# Mutating an antibody Fv against a Brucella phage tail assembly protein

The target, a phage tail assembly protein from Brucella, has the sequence: MENELTIPHKLLVPINDENGGKITELAFTEPDVGQMIDVEETSHREVERTMRMLAMMCGLPFQVFRKIKGRDIAQIVAKTESILGNVK

The starting antibody Fv has the sequence: VH: QVQLQQPGTELVKPGASVKLSCKASGYTITRDRIHWVKQRPGQGLEWIGHIYPYSDRTNYNEKFKRMATLTVDKSSSTAYMQLSSLTSEDSAVYYCARQTLRGLLALDYWGQGTSVTVSS VL: EIQMTQTTSSLSASLGDRVTISCRASQDILKFLNWYQQKPDGTVKLLIYYASKLASGVPSRFSGSGSGTDYSLTISNLEQEDIATYFCQQTFDYPFTFGGGTKLEIK

Co-folded model of the target and the binder:
């Protein structure tokens, strides 16, 4: 039995990773404080830090996560808001 | 304490298959991807692929996609890699390793490795 | 696929020395770079993640630096237990790839 929060998201627009084929669904796990600290140090840009956090939460390499379309990002941000706080 | 337990050796005949095990303990196996890495004697490390136990989604290095199959049995907390149609070039140590989210996709715990020998 | 190059395959140094091991990526990997230590018995452990962050339980004499395509691992005050092969790995994009390794020997 798992006590960890996991937020699923089915992509409106599936993406390709170069070696794994088509990605159609993501799972976002709640980060711990150490993960949040690590991501804070990855970029000076707030939007980029948020994207890096989301990539980490679903376990994708950042280059693959960057292929997700804006309409999916909007839904993902809305679904994960309660565990990340407000997107700035 | 996190541990990944692998058998020490496997002897296999050319053309056969082998199924390597990686038993996880000290954490909930469904949380983190398990990676598999090959090392031939005296050589470097090659990434084979990983599996995400939550969804069973796999990602493979294209070089290994036709011969390696990654699975997980959540009830026994054991990840498996099946290697098929083995040749002498497949004689190597095969490691499993846990991907941690803390390390920005780093492999924070490794098994001791299974030495696979393919000989006639 | 992103190639990782460690041009020095073998390095010899004395106890107490400071050594630097280099790793170069074939493209910008935005600091998604890890360092691993493989002991002679085959045991592998994470040393550094995200180019410069020290993994849990790793002595502070280990440090990492770099950005873009050029990265390095520095070991100060070499100890006998530091005899090992050191590998870099990128996790920016699939497939995840390792450098060829740098074997460190103590004179």
């Amino acid at each position: 039995m798992e006590n960890e929060l996991t937020i699923p998201h089915k992509l409106l627009v599936p993406i390709n990773d170069e070696n794994g084929g088509k990605i159609t669904e993501l799972a976002f796990t709640e980060p711990d404080v150490g993960q949040m600290i690590d991501v804070e140090e990855t970029s000076h840009r707030e939007v980029e830090r948020t994207m890096r956090m989301l990539a980490m939460m679903c376990g994708l390499p950042f280059q693959v996560f960057r292929k997700i379309k804006g309409r999916d990002i909007a839904q993902i941000v809305a679904k994960t808001e309660s565990i990340l706080g407000n997107v700035k | 304490q996190v541990q990944l337990q692998q058998p020490g050796t496997e002897l296999v005949k050319p053309g056969a298959s082998v199924k390597l095990s990686c038993k996880a303990s000290g954490y909930t196996i469904t949380r983190d991807r398990i990676h598999w890495v090959k090392q031939r004697p005296g050589q470097g490390l090659e990434w084979i692929g990983h599996i995400y136990p939550y969804s069973d989604r796999t990602n493979y290095n294209e070089k290994f996609k036709r011969m390696a199959t990654l699975t997980v049995d959540k009830s026994s907390s054991t990840a498996y890699m099946q290697l098929s149609s083995l040749t002498s070039e497949d004689s190597a140590v095969y490691y499993c390793a846990r991907q941690t989210l803390r390390g920005l996709l780093a492999l924070d715990y490794w098994g001791q490795g299974t030495s696979v020998t393919v000989s006639s | 696929e992103i190639q990782m190059t460690q041009t020095t395959s073998s390095l010899s140094a004395s106890l107490g020395d400071r050594v630097t091991i280099s790793c170069r990526a074939s493209q910008d990997i935005l600091k998604f770079l890890n360092w691993y230590q493989q002991k002679p018995d085959g045991t592998v452990k994470l040393l550094i993640y995200y180019a410069s962050k020290l993994a849990s339980g790793v002595p502070s004499r280990f440090s990492g630096s770099g950005s873009g395509t050029d990265y390095s691992l520095t070991i100060s005050n070499l100890e006998q237990e530091d005899i090992a092969t050191y590998f870099c790995q990128q996790t920016f994009d699939y497939p995840f790839t390792f450098g060829g390794g740098t074997k460190l020997e103590i004179k």

The site centres on the target's Gly59–Pro61 loop and the helices on either side, which present Met56, Phe62 and Gln63. Around it lie helical Asp38 and Glu41, strand residues Thr6 and Ala27, and loop residues Glu4 and Asn19. Binder residues carry H: or L: for the heavy or light chain, target residues have no prefix, and numbering is sequential along each chain. All structures and binding effects described here are computed, not measured.

## Step 1: L:Y94L and L:F96L

Introducing L:Y94L and L:F96L is predicted to impair binding severely. In the starting CDR-L3, L:Tyr94 lies against Asp17, Asn19, Pro61 and Val64, while L:Phe96 also meets Pro61. The mutant has no reliable pose. Aromatic faces pack well against proline, which may explain why leucines substitute poorly.

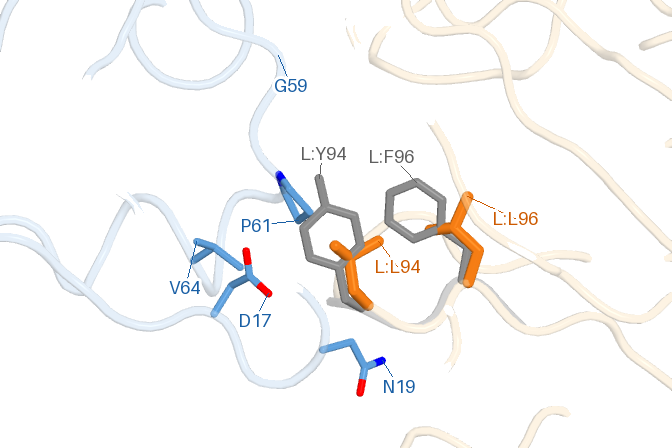
L:Y94L and L:F96L overlaid on the earlier pose near Asn19, Pro61 and Val64, with old side chains gray, new ones orange and target residues blue. Only one of the repeated predictions is pictured each time, with dashes for its possible hydrogen bonds; the text counts only contacts that most of the models share.

## Step 2: L:F32Y and L:F92Y

With L:F32Y and L:F92Y, the Fv outperforms the starting design in silico. L:Tyr32 in CDR-L1 preserves the packing on Arg52 and Phe62. L:Tyr92 in CDR-L3 keeps a backbone hydrogen bond to Gln63, adds packing on Phe62, and makes new hydrogen bonds to Gln63 and Arg66. Its hydroxyl plausibly suits this polar edge. Both mutations are carried forward.

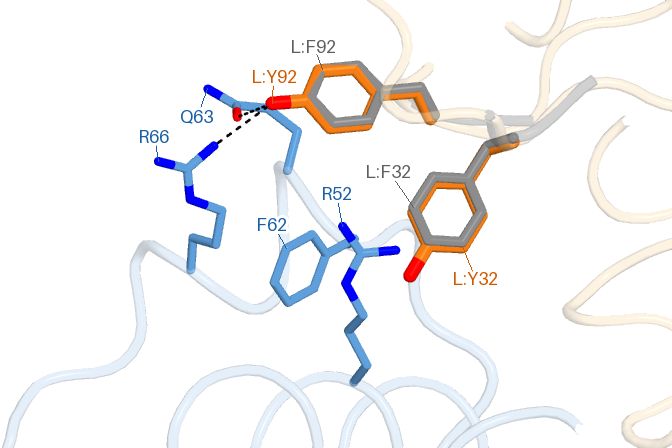
L:F32Y and L:F92Y beside Arg52, Phe62, Gln63 and Arg66.

## Step 3: H:L101M and L:Y92L

The combination of H:L101M and L:Y92L is expected to give a stronger binder. In CDR-H3, leucine touches Thr29 and Met56, whereas the longer, flexible H:Met101 also reaches Pro31, Gln35 and Met57. L:Leu92 gives up the tyrosine's side-chain hydrogen bonds but keeps its packing and backbone bond, so those polar contacts appear dispensable. Both mutations are kept.

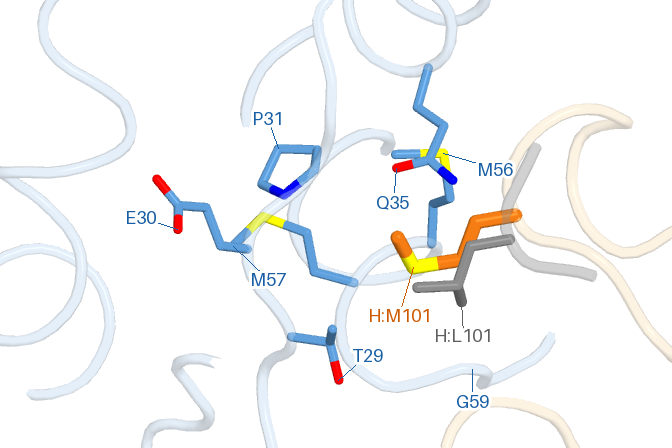
H:L101M among Thr29, Pro31, Gln35, Met56 and Met57.

## Step 4: L:K53Y and L:L92N

Together, L:K53Y and L:L92N underperform the best design so far by a wide margin in silico. Tyrosine cannot reproduce the salt bridge from L:Lys53 in CDR-L2 to Glu41, and asparagine offers Phe62 less nonpolar surface than leucine. Either could matter, but no dependable pose emerges. The pair is discarded.

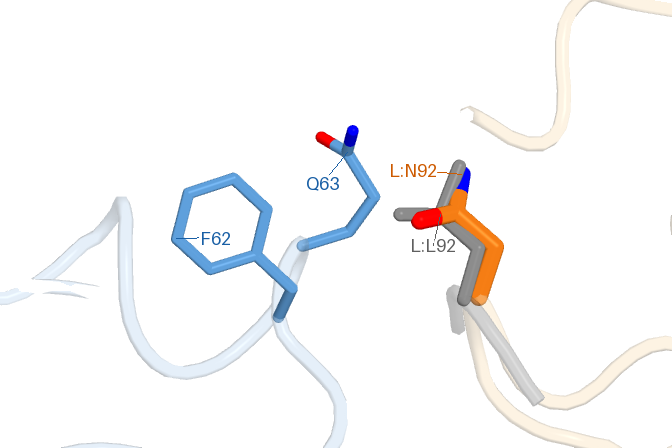
L:L92N next to Phe62 and Gln63.

## Step 5: H:R33K and H:R57K

H:R33K and H:R57K are predicted to impair binding. At position 33 in CDR-H1, the hydrogen bond shifts from the backbone of Cys58 to that of Gly59. In CDR-H2, H:Lys57 packs on Glu25, which arginine only grazes. Charge is conserved, and these small shifts do not clearly explain the decline. Neither lysine is retained.

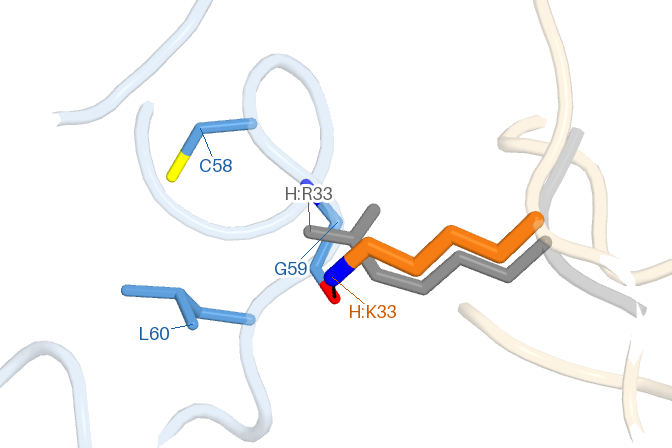
H:R33K beside Cys58, Gly59 and Leu60.

## Step 6: H:Y54F and L:K53P

A variant carrying H:Y54F and L:K53P is expected to be a much weaker binder. H:Tyr54 in CDR-H2 rests on Thr6 and Ala27, and phenylalanine removes only its hydroxyl. Proline eliminates the Glu41 salt bridge and constrains the backbone, making it the likelier culprit, although the model yields no trustworthy pose to check. Both are dropped.

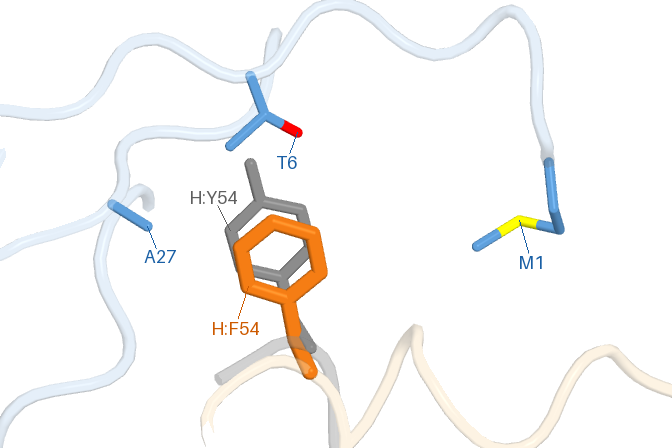
H:Y54F near Met1, Thr6 and Ala27.

## Step 7: H:R33F and H:Y52Q

The mutations H:R33F and H:Y52Q are predicted to improve binding. H:Phe33 trades arginine's hydrogen bond for packing on Cys58 and Gly59, and H:Arg57 takes over the bond to the Cys58 backbone. Glycine leaves the main chain exposed, which may suit a flat ring. Position 52 in CDR-H2 only brushes Ala27 as either residue. Both enter the best design so far.

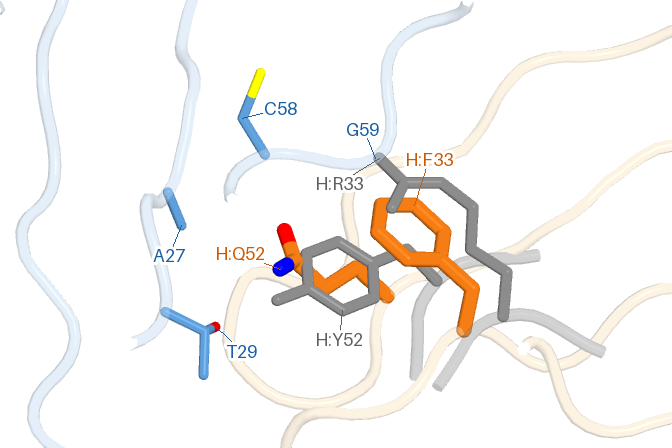
H:R33F and H:Y52Q with Ala27, Thr29, Cys58 and Gly59.

## Step 8: L:T91D and L:D93R

In silico, L:T91D with L:D93R underperforms badly. L:Thr91 skims Pro61, while L:Asp93 packs on Gln63 close to the like-charged Asp17. Arginine might relieve that repulsion, but the new aspartate puts a charge beside nonpolar Pro61. With no convincing pose, the cause remains uncertain, and the pair is set aside.

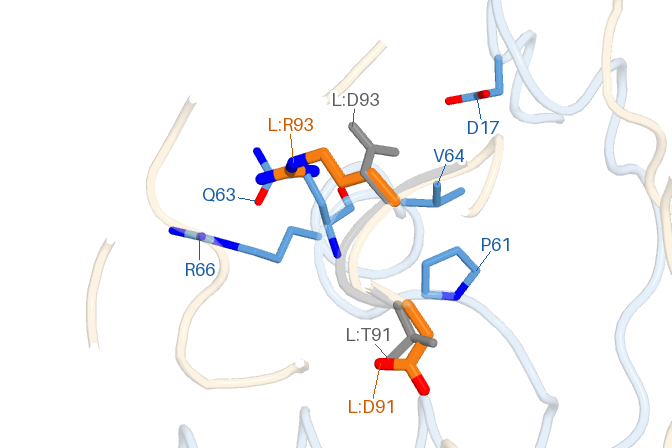
L:T91D and L:D93R overlaid on the earlier pose near Asp17, Pro61, Gln63 and Arg66.

## Step 9: H:S55D and H:R102N

Making H:S55D and H:R102N is predicted to impair binding greatly. Position 55 in CDR-H2 has no stable target contact before or after. In CDR-H3, arginine's packing on Gln35 becomes a hydrogen bond from asparagine to its backbone. The contacts hardly explain the loss, though both mutations make the binder more negative against an acidic surface. Neither is kept.

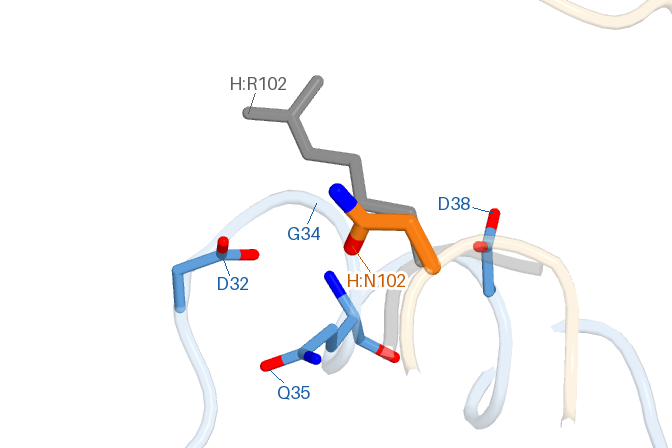
H:R102N near Asp32, Gly34, Gln35 and Asp38.

## Step 10: H:L105Y and L:L92M

The Fv bearing H:L105Y and L:L92M outperforms the best design so far in silico. In CDR-H3, leucine packs only on Gly59, whereas H:Tyr105 spans Met56, Gly59, Leu60 and Pro61 and hydrogen-bonds to the backbones of Met56 and Leu60. A ring with a polar tip seems well matched to this loop. L:Met92 keeps leucine's packing and its backbone bond to Gln63, and H:Gln52 gains a bond to the Ala27 backbone. Both mutations are carried forward.

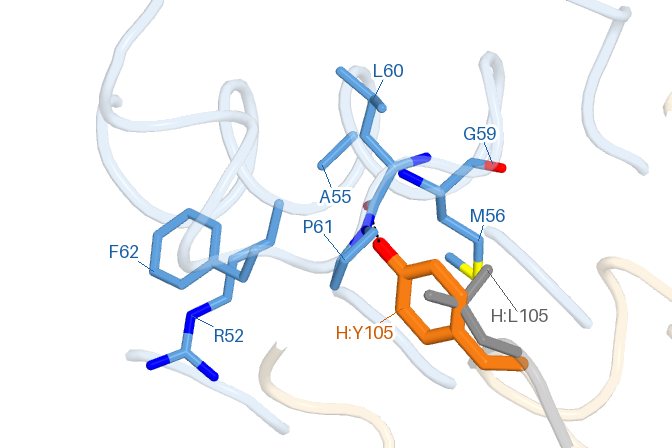
H:L105Y against Met56, Gly59, Leu60 and Pro61.

## Step 11: H:L104I and L:F96L

H:L104I plus L:F96L is expected to produce a weaker binder. H:Ile104 in CDR-H3 packs on Asp38 as leucine does, but L:Leu96 scarcely reaches Pro61. Together with step 1, this suggests a preference for phenylalanine there, although contacts with Cys58, Ala27 and Gln35 also disappear. The mutations are not adopted.

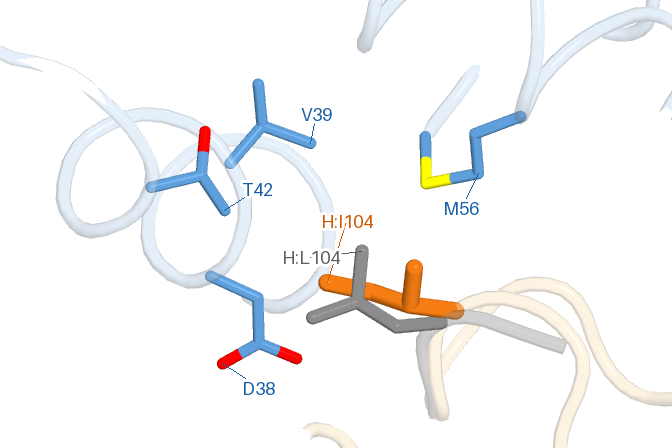
H:L104I near Asp38, Val39, Thr42 and Met56.

## Step 12: H:Y105N and L:Y94N

Substituting H:Y105N and L:Y94N is predicted to impair binding sharply. Both tyrosines pack on Pro61, with L:Tyr94 also covering Asn19, Gly20 and Val64. Asparagine can form hydrogen bonds but is probably too small and polar to replace these rings. The complex cannot be placed with confidence, and the tyrosines stay.

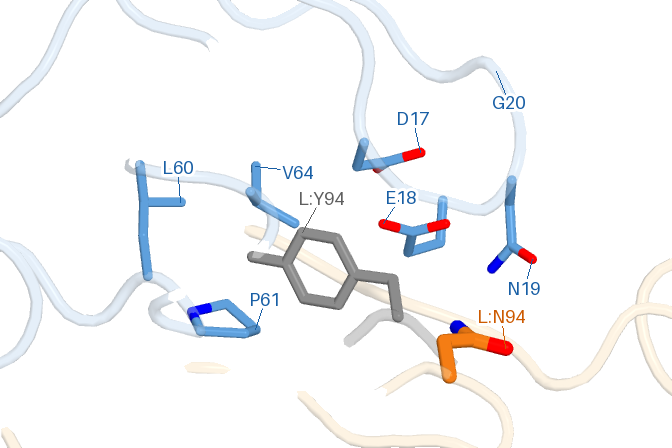
L:Y94N near Asn19, Gly20, Pro61 and Val64.

## Step 13: H:G103E and H:Y105M

The H:G103E and H:Y105M variant markedly underperforms in silico. H:Met105 still packs from Gly59 to Pro61 but loses Met56 and the backbone hydrogen bonds, suggesting that bulk alone is insufficient. H:Glu103 makes no lasting contact and adds negative charge where glycine grazes Asp38, so it may share responsibility. Both are discarded.

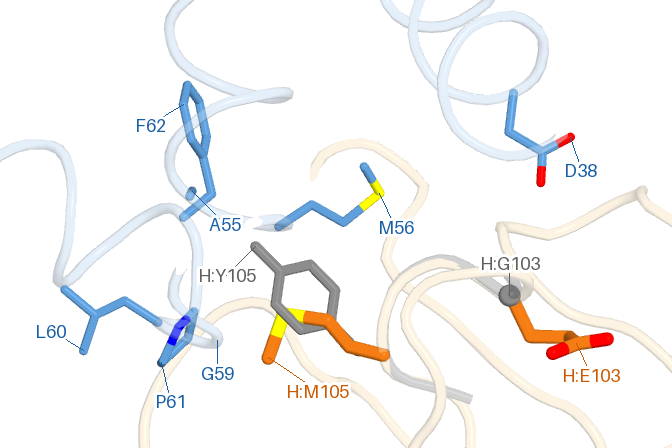
H:G103E and H:Y105M with Asp38, Met56, Gly59, Leu60 and Pro61.

## Step 14: H:G103F and L:Y49I

Pairing H:G103F with L:Y49I is expected to give a far weaker binder, for which no reliable pose is found. The framework residue L:Tyr49 packs on Asp38 and hydrogen-bonds to it, a bond that isoleucine's side chain cannot make. Phenylalanine may also crowd the interface or distort CDR-H3 where glycine fits. Neither is carried forward.

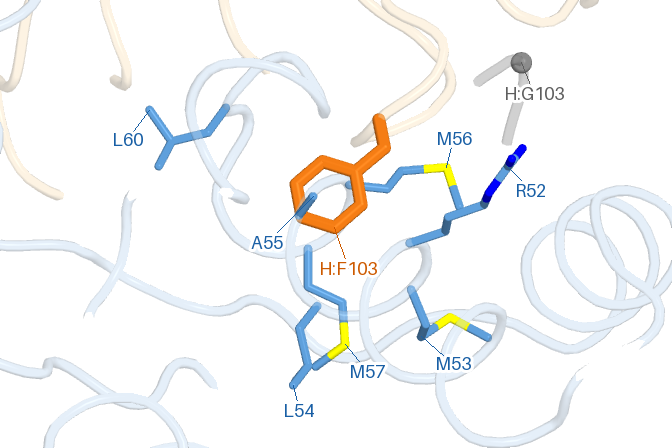
H:G103F overlaid on the earlier pose near Arg52, Ala55, Met56 and Leu60.

## Step 15: H:R31N and H:R57Q

H:R31N and H:R57Q are together predicted to impair binding. In CDR-H1, H:Asn31 exchanges the Glu4 salt bridge for hydrogen bonds to Glu4 and Thr6 and packing on Thr29. H:Gln57 loses the Cys58 backbone bond and only brushes Lys22 to Glu25. Neutral amides seem to lack the reach and charge useful here, and the arginines remain.

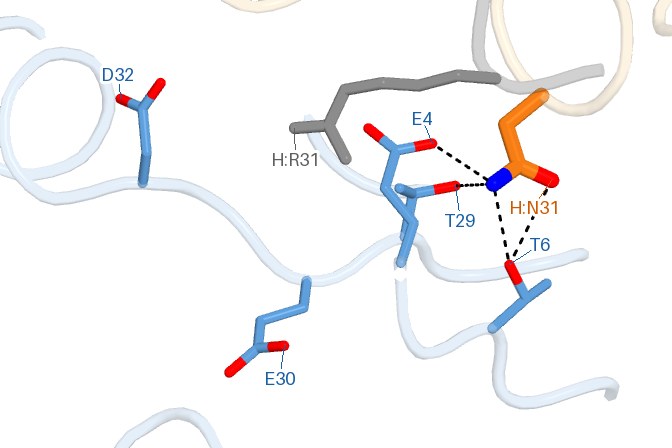
H:R31N near Glu4, Thr6 and Thr29.

## Step 16: H:R57G and L:Y50Q

With H:R57G and L:Y50Q, the design underperforms heavily in silico. Glycine removes the side chain that bonds to Cys58, while glutamine replaces a CDR-L2 tyrosine that packs on Thr42 and hydrogen-bonds to Arg52. The pose is too uncertain to show which loss matters more, and the pair is dropped.

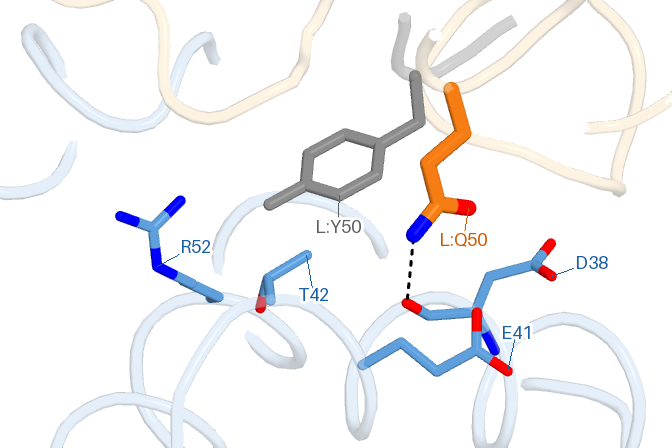
L:Y50Q near Asp38, Glu41, Thr42 and Arg52.

## Step 17: H:R31S and L:F96W

Combining H:R31S and L:F96W is predicted to impair binding substantially, leaving no credible pose. Serine cannot form the Glu4 salt bridge, and tryptophan, although aromatic, may be too large for phenylalanine's place against Pro61. Neither is retained.

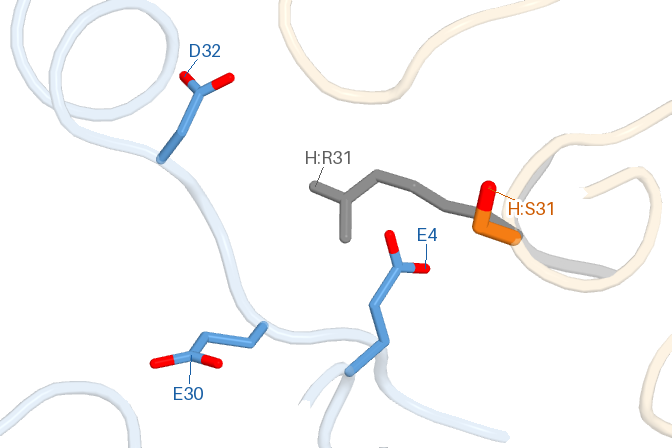
H:R31S overlaid on the earlier pose near Glu4, Glu30 and Asp32.

## The resulting design

The best design overall comes from step 10 and differs from the start by H:R33F, H:Y52Q, H:L101M, H:L105Y, L:F32Y and L:F92M. It is expected to be a much stronger binder, and its interface is modelled with confidence.

Its sequence is: VH: QVQLQQPGTELVKPGASVKLSCKASGYTITRDFIHWVKQRPGQGLEWIGHIQPYSDRTNYNEKFKRMATLTVDKSSSTAYMQLSSLTSEDSAVYYCARQTMRGLYALDYWGQGTSVTVSS VL: EIQMTQTTSSLSASLGDRVTISCRASQDILKYLNWYQQKPDGTVKLLIYYASKLASGVPSRFSGSGSGTDYSLTISNLEQEDIATYFCQQTMDYPFTFGGGTKLEIK

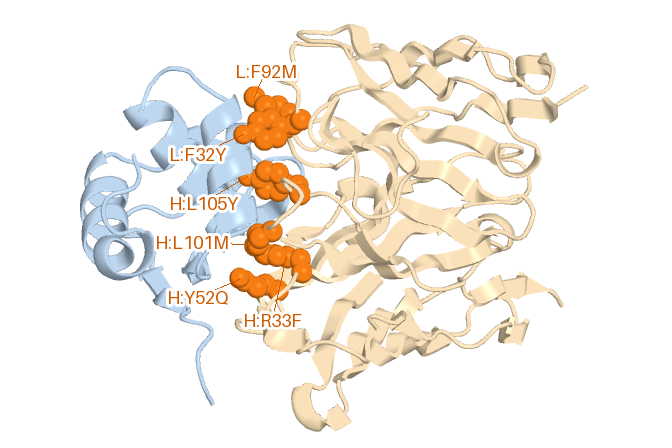
The final complex, with the target pale blue, the binder pale orange and side chains that differ from the start as orange spheres.

## What the target wants from a binder

The predictions favor aromatic rings around the Cys58–Pro61 stretch: H:Phe33 on Cys58 and Gly59, L:Tyr94 and L:Phe96 on Pro61, and H:Tyr105, which combines packing with hydrogen bonds to the target backbone. Beside this core, they favor flexible H:Met101 against Gln35, Met56 and Met57, and a largely nonpolar side chain at L:92 against Phe62 and Gln63.

At the rim, the preferred models pair positive side chains with acidic ones, H:Arg31 with Glu4 and L:Lys53 with Glu41. They also keep H:Arg57 bonded to the Cys58 backbone, L:Tyr49 to Asp38 and L:Tyr50 to Arg52.

Because mutations come in pairs, each individual preference is an inference. With that caveat, the predictions argue against shrinking the rings around Pro61, enlarging L:Phe96 or H:Gly103, removing the rim's positive charges or tyrosines, and adding acidic residues against this already acidic target.